User: A tyrosine projects from a helix of my target, a RelA/SpoT domain-containing protein, at a site rich in arginine and lysine. How does this 69-residue minibinder meet it?

Target: MILDRHDRINTTEIAARLRGLQAGETGFPTAEIDKFVDLMQVYEGAMYEISTKLDILDGEFQVRFEHNPIHHLERRLKSVNSIIGKLERKNLPVSVESIKDHLFDVAGIRVICNYRDDVYSVSNYLSGQSDIQVLRVKDYIKNPKQNGYRSLHVIYSVPVFLSSGAYYTPVEVQFRTVAMDYWASLEHALRYKADLPDARFAEHSQTLLDCARSLQNVEAQMQNIHRDINGAPQSEQTPESKANGIKD

Starting binder: MIFKNNEDLLEYFEENRDVAADLMEDWAESQGDHDTFFLSDDEIVFFIESGFSDEQLESINEIYEKYWR

Predicted structure:
């Protein structure tokens, strides 16, 4: 099942948004509007390429291991408004070149997996595809954030084959189990609760860490049962990035 | 200020769910959170029902007025 947060790209609507933002003295130069629209179509194509590869891998796992590793996919294309805002927060020119050179999260996919083994199996099979490069890896499953956040973040370079040529396009993919996603979603909502002083939230930091650890223990037990009953392959290897990947 | 209080924000978000998700992602990034790029409808409701402080609401309004209006 795929959950999309974006509508199909509508070139007229994007151009209208850009002209509206220019009236507010933000936005792309008029000469770059067509380039930006073309770039957004390439990012959308890259999301579809990754989604198709993931669906194929999920189907292969069903045939080979009698197991679907993917629970569901979530997809999001960053809006023009968000792209401009991010460039300005980074003190970068609002231009197509700034996007290409500095933004790697315009196309975003979250892969919700059934088991921890599935996270590594799926991410490594995707990383091993001959037309995909791994630009950056942050393994917060093995090295959780201080607050207890666990996820595997990978930026892939994905070819989009258009009539004009091949365009290698970054796609940020966040791999999580259902339990990791449950914890992250609730922690985010609690962290940003209004009228909660940082000291009040900090009172619960240890409890949130304990919850994350409890969920990890539940998952490990469920995965051990799955391994024993179904003979499932183990996978805990973090994907490898290329030597000249994206700096942090 | 477009959103004078949390009730104004909730009313707007209920009618504009895709803007709500994008605006909350942008706001979270502005607060140093780079892990939030999907919010489910339940998460959006939870944020709204928890309420934003006056300072948070001001920062949300600044992002909205500059990039989203």
């Amino acid at each position: 099942m795929i959950l999309d947060r974006h509508d199909r790209i509508n070139t007229t609507e994007i151009a209208a948004r850009l002209r509206g933002l220019q009236a507010g003295e933000t936005g792309f130069p008029t000469a770059e509007i067509d380039k930006f629209v073309d770039l957004m179509q390439v990012y959308e194509g890259a999301m579809y390429e990754i989604s198709t590869k993931l669906d194929i891998l999920d189907g292969e796992f069903q045939v080979r291991f009698e197991h679907n590793p993917i629970h569901h996919l979530e997809r999001r294309l960053k809006s023009v408004n968000s792209i401009i805002g991010k460039l300005e927060r980074k003190n970068l020119p609002v231009s197509v070149e700034s996007i290409k050179d500095h933004l790697f999260d315009v196309a975003g996919i979250r892969v919700i997996c059934n088991y921890r083994d599935d996270v590594y199996s799926v991410s490594n099979y995707l990383s091993g595809q001959s037309d995909i490069q791994v630009l950056r890896v942050k393994d917060y499953i093995k090295n959780p954030k201080q607050n207890g956040y666990r996820s595997l973040h990978v930026i892939y370079s994905v070819p989009v084959f258009l009539s004009s040529g091949a365009y290698y396009t970054p796609v940020e993919v966040q791999f999580r189990t259902v339990a990791m996603d449950y914890w992250a979603s609730l922690e985010h909502a609690l962290r940003y609760k209004a009228d909660l002083p940082d000291a009040r939230f900090a009172e619960h930091s240890q409890t949130l860490l304990d919850c994350a650890r409890s969920l990890q223990n539940v998952e490990a037990q469920m995965q051990n049962i799955h391994r024993d009953i179904n003979g499932a392959p183990q996978s805990e290897q973090t994907p490898e990035s290329k030597a000249n990947g994206i700096k942090d | 200020m477009i959103f004078k209080n949390n009730e104004d924000l909730l009313e707007y978000f209920e009618e504009n769910r895709d803007v709500a998700a994008d605006l909350m992602e942008d706001w979270a990034e502005s607060q140093g959170d780079h892990d939030t790029f999907f919010l489910s409808d339940d998460e959006i409701v939870f944020f709204i029902e928890s309420g934003f402080s006056d300072e948070q609401l001001e920062s949300i309004n600044e992002i909205y007025e500059k990039y989203w209006r």

Advisor: That tyrosine is the target's Tyr192, touched by binder Trp27, Asp33 and Phe47. The binder's second helix offers acidic side chains to the target's basic ones, and the following loop lies against target strands. Its third and fourth helices each meet a target helix. All structures here, and all verdicts on whether binding rises, falls or holds, are computed rather than measured.

User: Binder Ala28 and Phe52 graze target Tyr192 and Ala194 respectively, and binder Lys66 forms a salt bridge with target Glu88. Would you expect A28N/F52V/K66M to destabilise the complex?

Advisor: Yes, it is likely destabilised severely, and no reliable pose emerges. Methionine cannot keep the salt bridge, which may matter, but the three mutations cannot be separated.

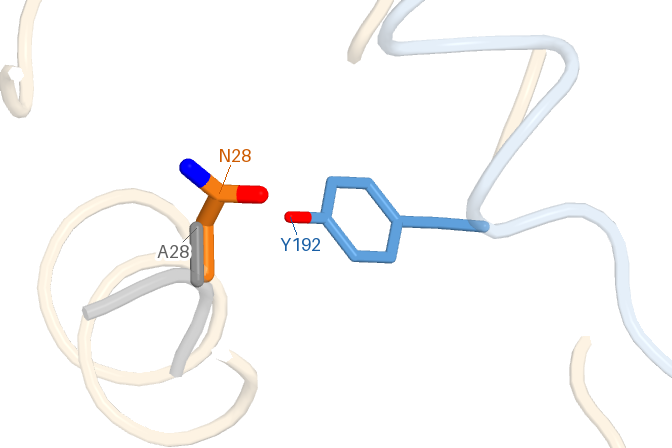
A28N beside target Tyr192, overlaid on the earlier pose, with the old side chain gray, the new one orange and the target blue. Each close-up shows one of several predicted models, with close polar atoms joined by dashes; some don't hold up in repeat predictions, and the text doesn't count them.

User: Binder Glu25 pairs with target Arg5, Arg76 and Lys78, Phe46 rests on target Ala189 and Leu190, and Trp68 on target Asn81. Predict the consequence of E25F/F46E/W68Y for engagement.

Advisor: Probably weaker engagement. Phe25 touches target Arg5 and Arg76 without salt bridges, Glu46 finds no steady partner, and Tyr68 still meets target Asn81. Losing both charge pairing and nonpolar packing is a plausible cause.

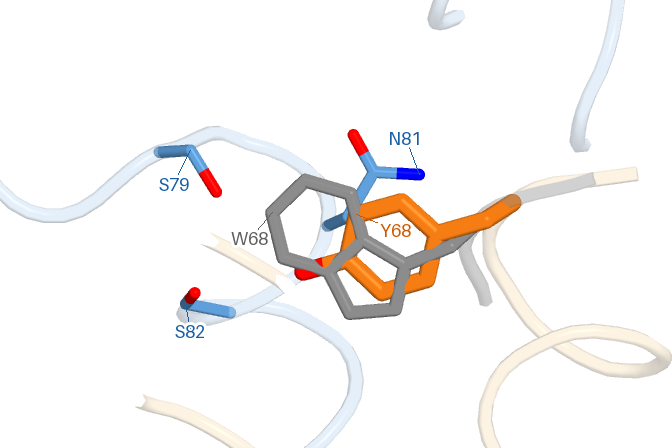
W68Y with target Ser79, Asn81 and Ser82.

User: In the binder's loop, Asp35 pairs with target Lys145, touches His153 and makes a backbone hydrogen bond to Gln174. Would binding be better or worse after D35R?

Advisor: Far worse, by prediction, with no dependable pose. Arginine presumably turns attraction to target Lys145 into repulsion.

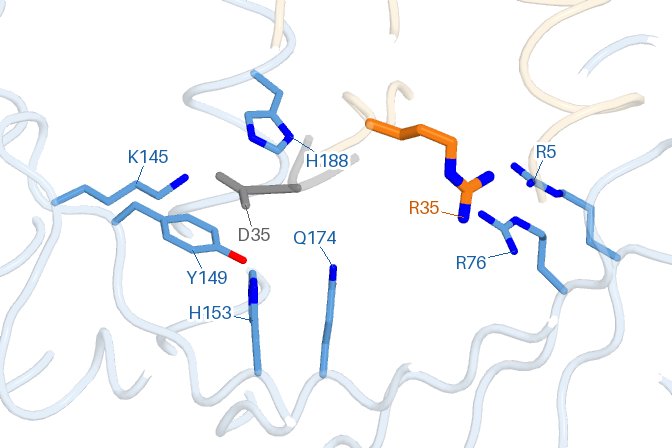
D35R overlaid on the earlier pose, near target Lys145, His153 and Gln174.

User: Can D35V/F47L/F52A be regarded as beneficial? Besides Asp35 and Phe52, it changes binder Phe47, which lies against target His188, Ala189 and Tyr192.

Advisor: No, it is predicted to be very detrimental. Val35 still touches target Lys145 but forms no salt bridge, Leu47 reaches only target Ala189, and Ala52 remains peripheral. The missing charge and reduced helix packing may both contribute.

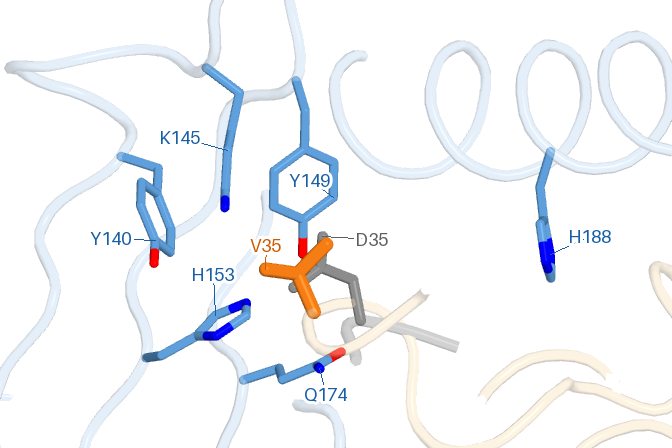
D35V among target Lys145, Tyr149, His153 and Gln174.

User: Consider A28G, at the second-helix alanine that brushes target Tyr192. Does it raise, lower or preserve binding?

Advisor: It lowers predicted binding sharply. The pose shifts, separating binder Glu43 from target Ser185 and binder Phe47 from target Tyr192. Glycine makes no lasting contact, and its flexibility may loosen the helix.

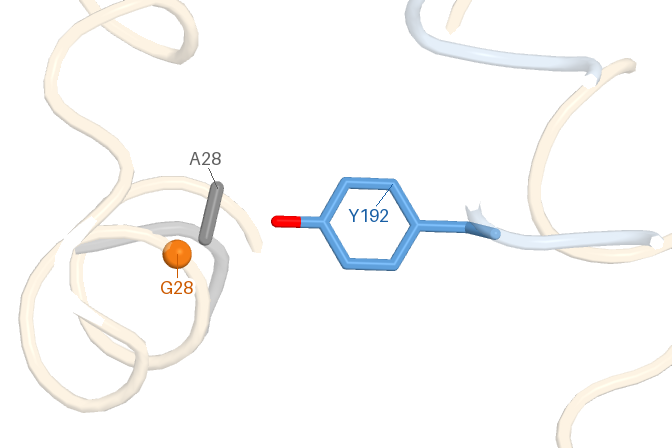
A28G next to target Tyr192.

User: The binder's loop residue Phe37 sits on target Arg76, Gly108, Ile109 and Gln174. Were the binder to carry F37L, how would it fare?

Advisor: Likely better than the start, so this mutant becomes the working design. Leu37 keeps target Gly108, Ile109 and Gln174, adds Glu172 and makes a backbone hydrogen bond to Arg76, although binder Glu29 loses its bridge to target Lys78. The smaller hydrophobic side chain may let the loop settle against the strands.

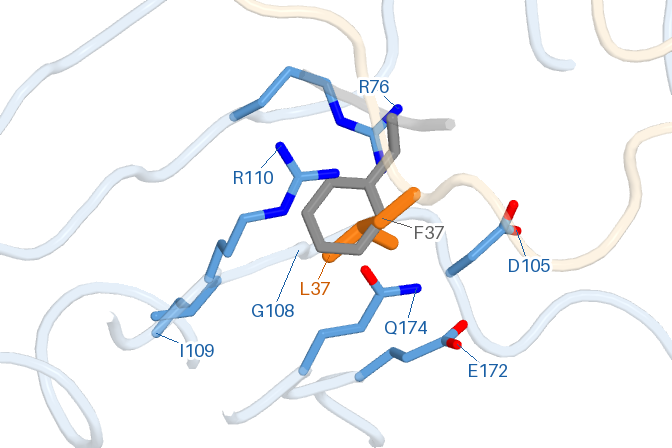
F37L with target Arg76, Gly108, Ile109, Glu172 and Gln174.

User: Binder Asn16 sits in a loop without a regular target partner. Would you expect N16D to destabilise the complex?

Advisor: Yes, the complex is likely destabilised. Asp16 has no partner either, while binder Leu39 loses a backbone hydrogen bond to target Arg5 and binder Gln56 leaves target Ala194. The effect seems indirect, and local contacts do not explain it.

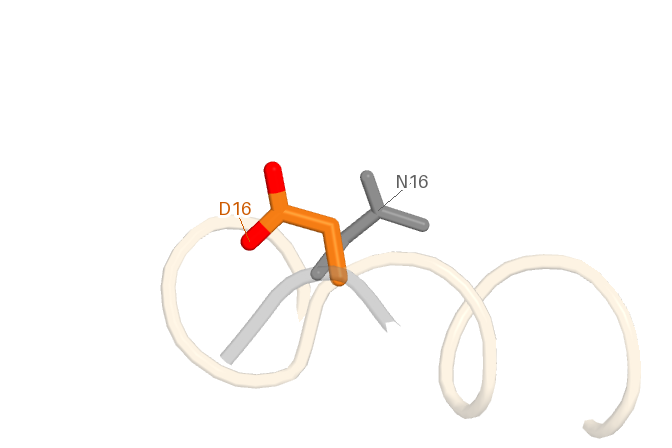
N16D, with no target residue close enough to draw.

User: Predict the consequence of A28L/H34T/K66R. Binder Ala28 skims target Tyr192, His34 has no stable contact, and Lys66 pairs with target Glu88.

Advisor: Probably stronger engagement, and all three join F37L in the working design. Leu28 lies against target His188 and Tyr192, Thr34 stays unengaged, and Arg66 keeps the salt bridge. Binder Glu25 and Glu29 both regain target Lys78. Leucine filling space beside two rings is an appealing explanation, but this mutant does not isolate it.

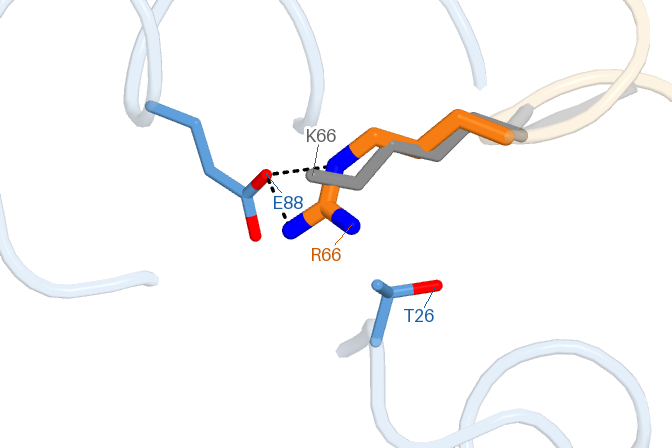
K66R with target Thr26 and Glu88.

User: Val19, on the binder's second helix, makes no consistent target contact. Would binding be better or worse after V19E?

Advisor: Much worse, the prediction says. Glu19 gains a salt bridge to target Arg17, but binder Glu25 loses its bridge to target Lys78. Perhaps the charge disturbs how the helix sits, though the contacts hardly account for so large a drop.

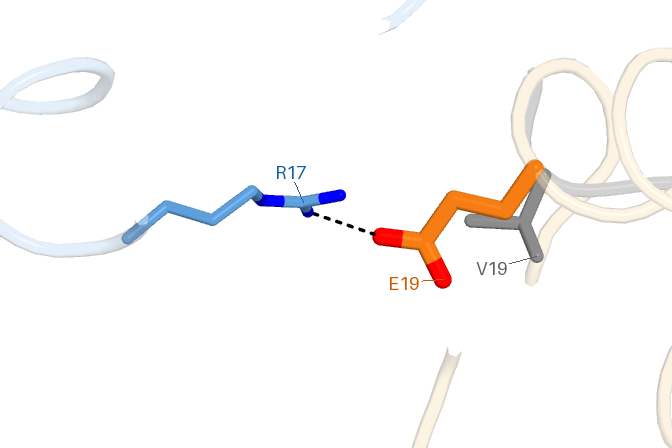
V19E near target Arg17.

User: Its neighbour Asp18 also lacks a steady partner in the working design. Can D18K be regarded as beneficial?

Advisor: No, it is probably inconsequential and is not kept. Lys18 approaches the like charge of target Arg17, while binder Thr36 gains a backbone hydrogen bond to target Arg110. This position seems to tolerate either charge.

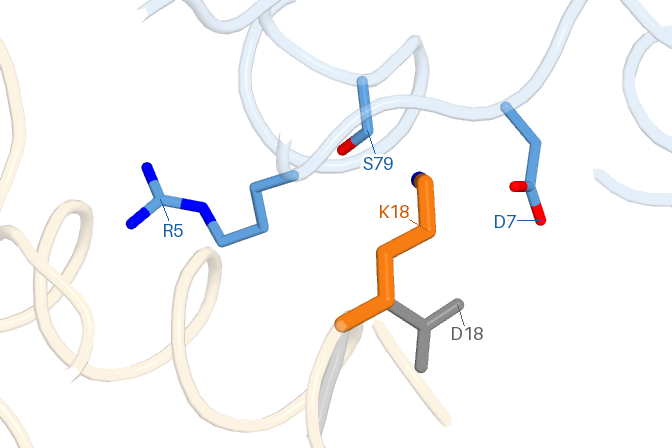
D18K with target Arg5, Asp7 and Ser79.

User: Consider D18K/D41E/F47M. Binder Asp18 is unpaired, Asp41 just reaches target Arg5, and Phe47 rests on target His188 and Tyr192. Does it raise, lower or preserve binding?

Advisor: It preserves predicted binding, and the working design stays unchanged. Lys18 pairs with target Asp7, while Glu41 and Met47 make no lasting contact. The new bridge may offset the lost packing, or Phe47 may matter little with binder Leu28 touching the same rings.

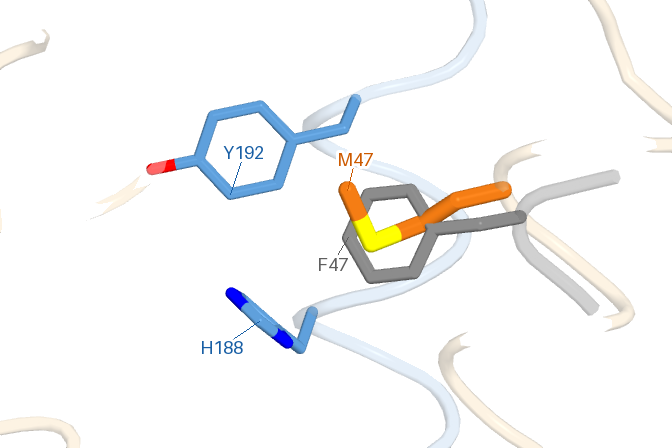
F47M beside target His188 and Tyr192.

User: Tyr67, on the binder's fourth helix, covers target Ile84, Gly85 and Glu88, hydrogen bonding to Glu88 and, through its backbone, to Asn81. How would Y67I fare against the working design?

Advisor: Likely far worse. Ile67 keeps the backbone bond and touches target Asn81 and Gly85, but loses Ile84 and Glu88. It probably lacks the reach and hydroxyl that suit this helix surface.

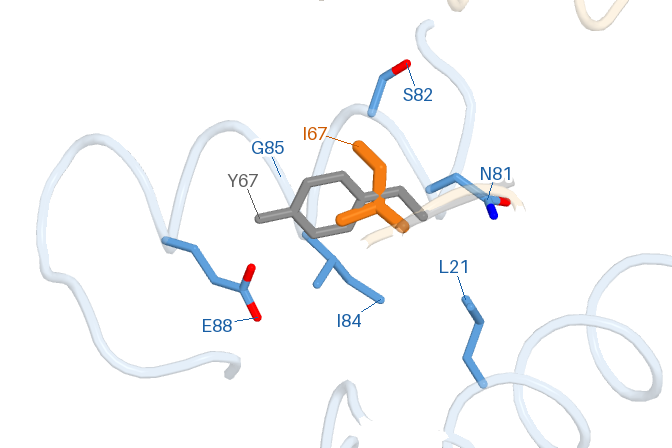
Y67I with target Asn81, Ile84, Gly85 and Glu88.

User: Would you expect L28W/L37H/Y67Q to destabilise the complex? It replaces that tyrosine, the leucine on target His188 and Tyr192, and the leucine on the target's strands.

Advisor: Yes, it is likely destabilised greatly. Trp28 adds target Arg191, but His37 leaves the strands for target His188, and Gln67 loses target Ile84 and Glu88. A rearranged loop and the missing tyrosine could both contribute, so tryptophan cannot be judged separately.

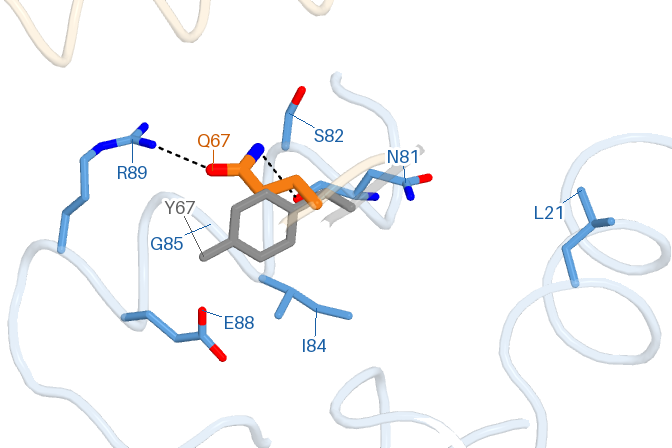
Y67Q with target Asn81, Ile84, Gly85 and Glu88.

User: Binder Asp22 lightly touches target Ser79 and Ser82, Glu29 pairs with target Lys78, Lys86 and Arg89, and Ser50 meets target Lys193. Predict the consequence of D22S/E29R/S50A.

Advisor: Probably much weaker engagement, with no trustworthy pose. Arginine facing three positive side chains is the natural suspect, though the other mutations may share the blame.

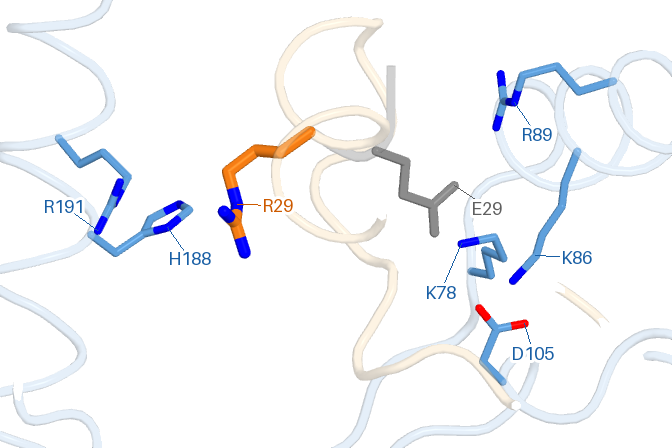
E29R with target Lys78, Lys86 and Arg89.

User: Binder Glu25 bridges to target Arg76 and Lys78, Ser50 touches target Lys193, and Arg66 pairs with target Glu88. Is binding better or worse after E25W/S50W/R66K?

Advisor: It is expected to be far worse. Trp25 lies on the same partners without pairing charges, Trp50 adds target Leu190, and Lys66 keeps its bridge. Binder Leu37 also loses its backbone bond to target Arg76. As with E25F, a ring seems a poor substitute for the acid, although neither mutation appears alone.

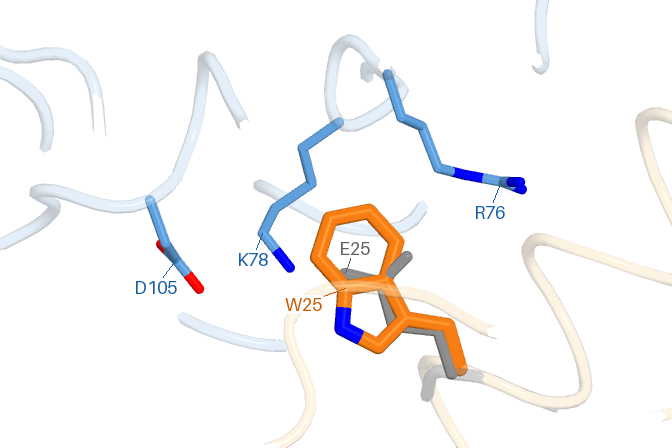
E25W near target Arg76, Lys78 and Asp105.

User: Can E29Y alone be regarded as beneficial? It replaces the glutamate between target Lys78, Lys86 and Arg89.

Advisor: No, it is predicted to be strongly detrimental. Tyr29 leans on target Lys86 and Arg89, but the salt bridges vanish, the pose shifts, and binder Glu25, Asp35 and Phe47 each lose a contact. Negative charge here probably helps position the whole binder.

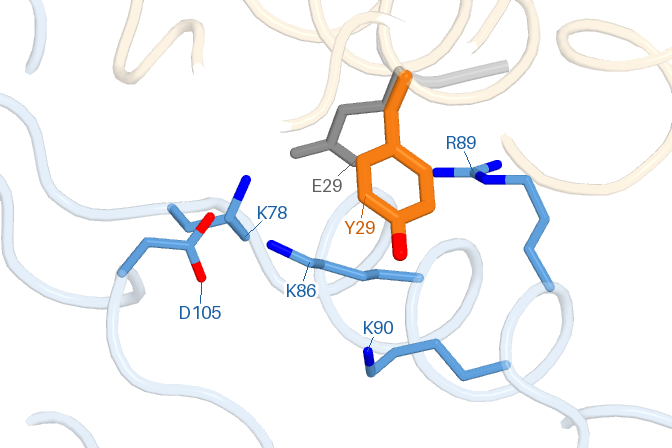
E29Y among target Lys78, Lys86 and Arg89.

User: Consider L28T/E43F/W68T. Binder Leu28 contacts target His188 and Tyr192, Glu43 pairs with target Arg110 and touches Ser185, and Trp68 rests on target Asn81. Does binding rise, fall or hold?

Advisor: Modelled binding falls steeply. Thr28 keeps only target His188, Phe43 touches target Ser185 and Ala189 without the salt bridge, and Thr68 has no stable contact. Binder Tyr67 also loses its backbone bond to target Asn81. These scattered losses may add up.

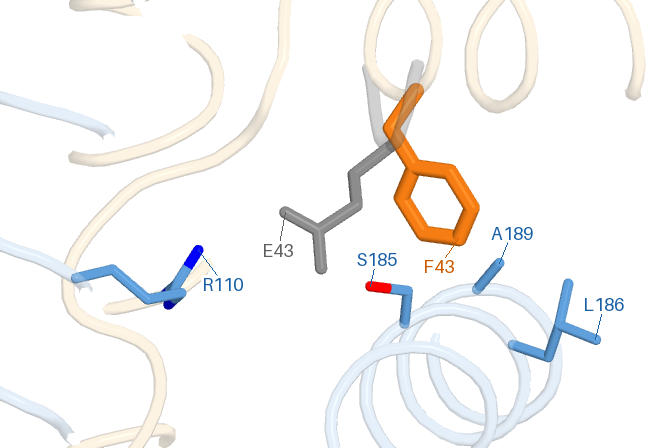
E43F with target Arg110, Ser185, Leu186 and Ala189.

User: Binder Asp22 grazes target Ser79 and Ser82, Asp33 hydrogen bonds to target His188, and Asp35 pairs with target Lys145. Were the binder to carry D22E/D33E/D35W, how would it fare?

Advisor: Likely worse than the working design. Glu22 hydrogen bonds to target Ser79, Glu33 switches to target Tyr192, and Trp35 lies against target Lys145 and Tyr149. Binder Glu25 also loses target Lys78. The new contacts may only partly repay the lost salt bridges.

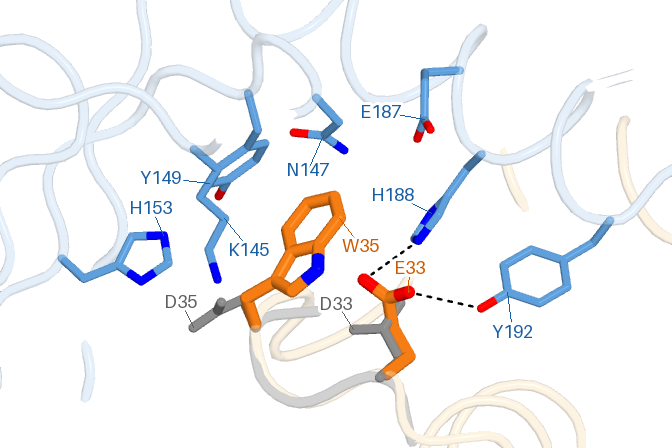
D35W and D33E with target Lys145, Tyr149, His188 and Tyr192.

User: Which design comes out best overall?

Advisor: The one carrying A28L/H34T/F37L/K66R, which is predicted to bind far better than the start and has a confidently modelled interface.

Its sequence: MIFKNNEDLLEYFEENRDVAADLMEDWLESQGDTDTLFLSDDEIVFFIESGFSDEQLESINEIYERYWR

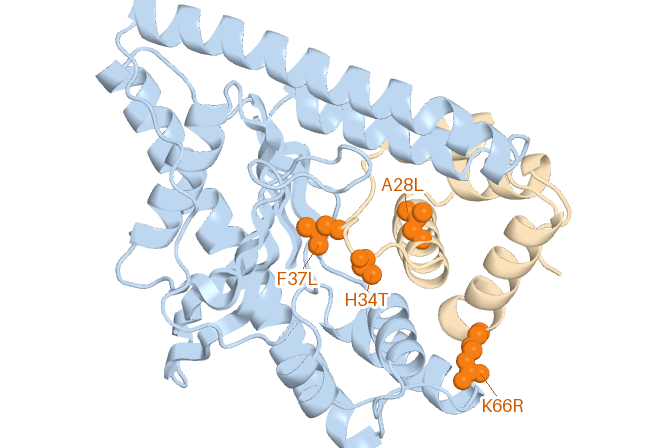
The whole final complex, with the target pale blue, the binder pale orange and side chains that differ from the start as orange spheres.

User: What does this target want from a binder?

Advisor: The predictions favor acids facing its basic residues. The clearest cases are binder Glu29, against target Lys78, Lys86 and Arg89, and binder Asp35, against target Lys145. Binder Glu25 and Glu43 appear to serve likewise, on evidence from combined mutations.

They also favor well-fitted packing: leucine at binder position 37 on the strands, tyrosine at 67 across target Ile84 to Glu88 and, less certainly, leucine at 28 against target His188 and Tyr192. Either lysine or arginine at binder position 66 pairs with target Glu88, and position 18 is permissive.

They disfavor trading the paired acids for hydrophobic or positive side chains, putting glycine at binder position 28, shortening Tyr67, and adding acids at binder positions 16 or 19, even where a new salt bridge forms.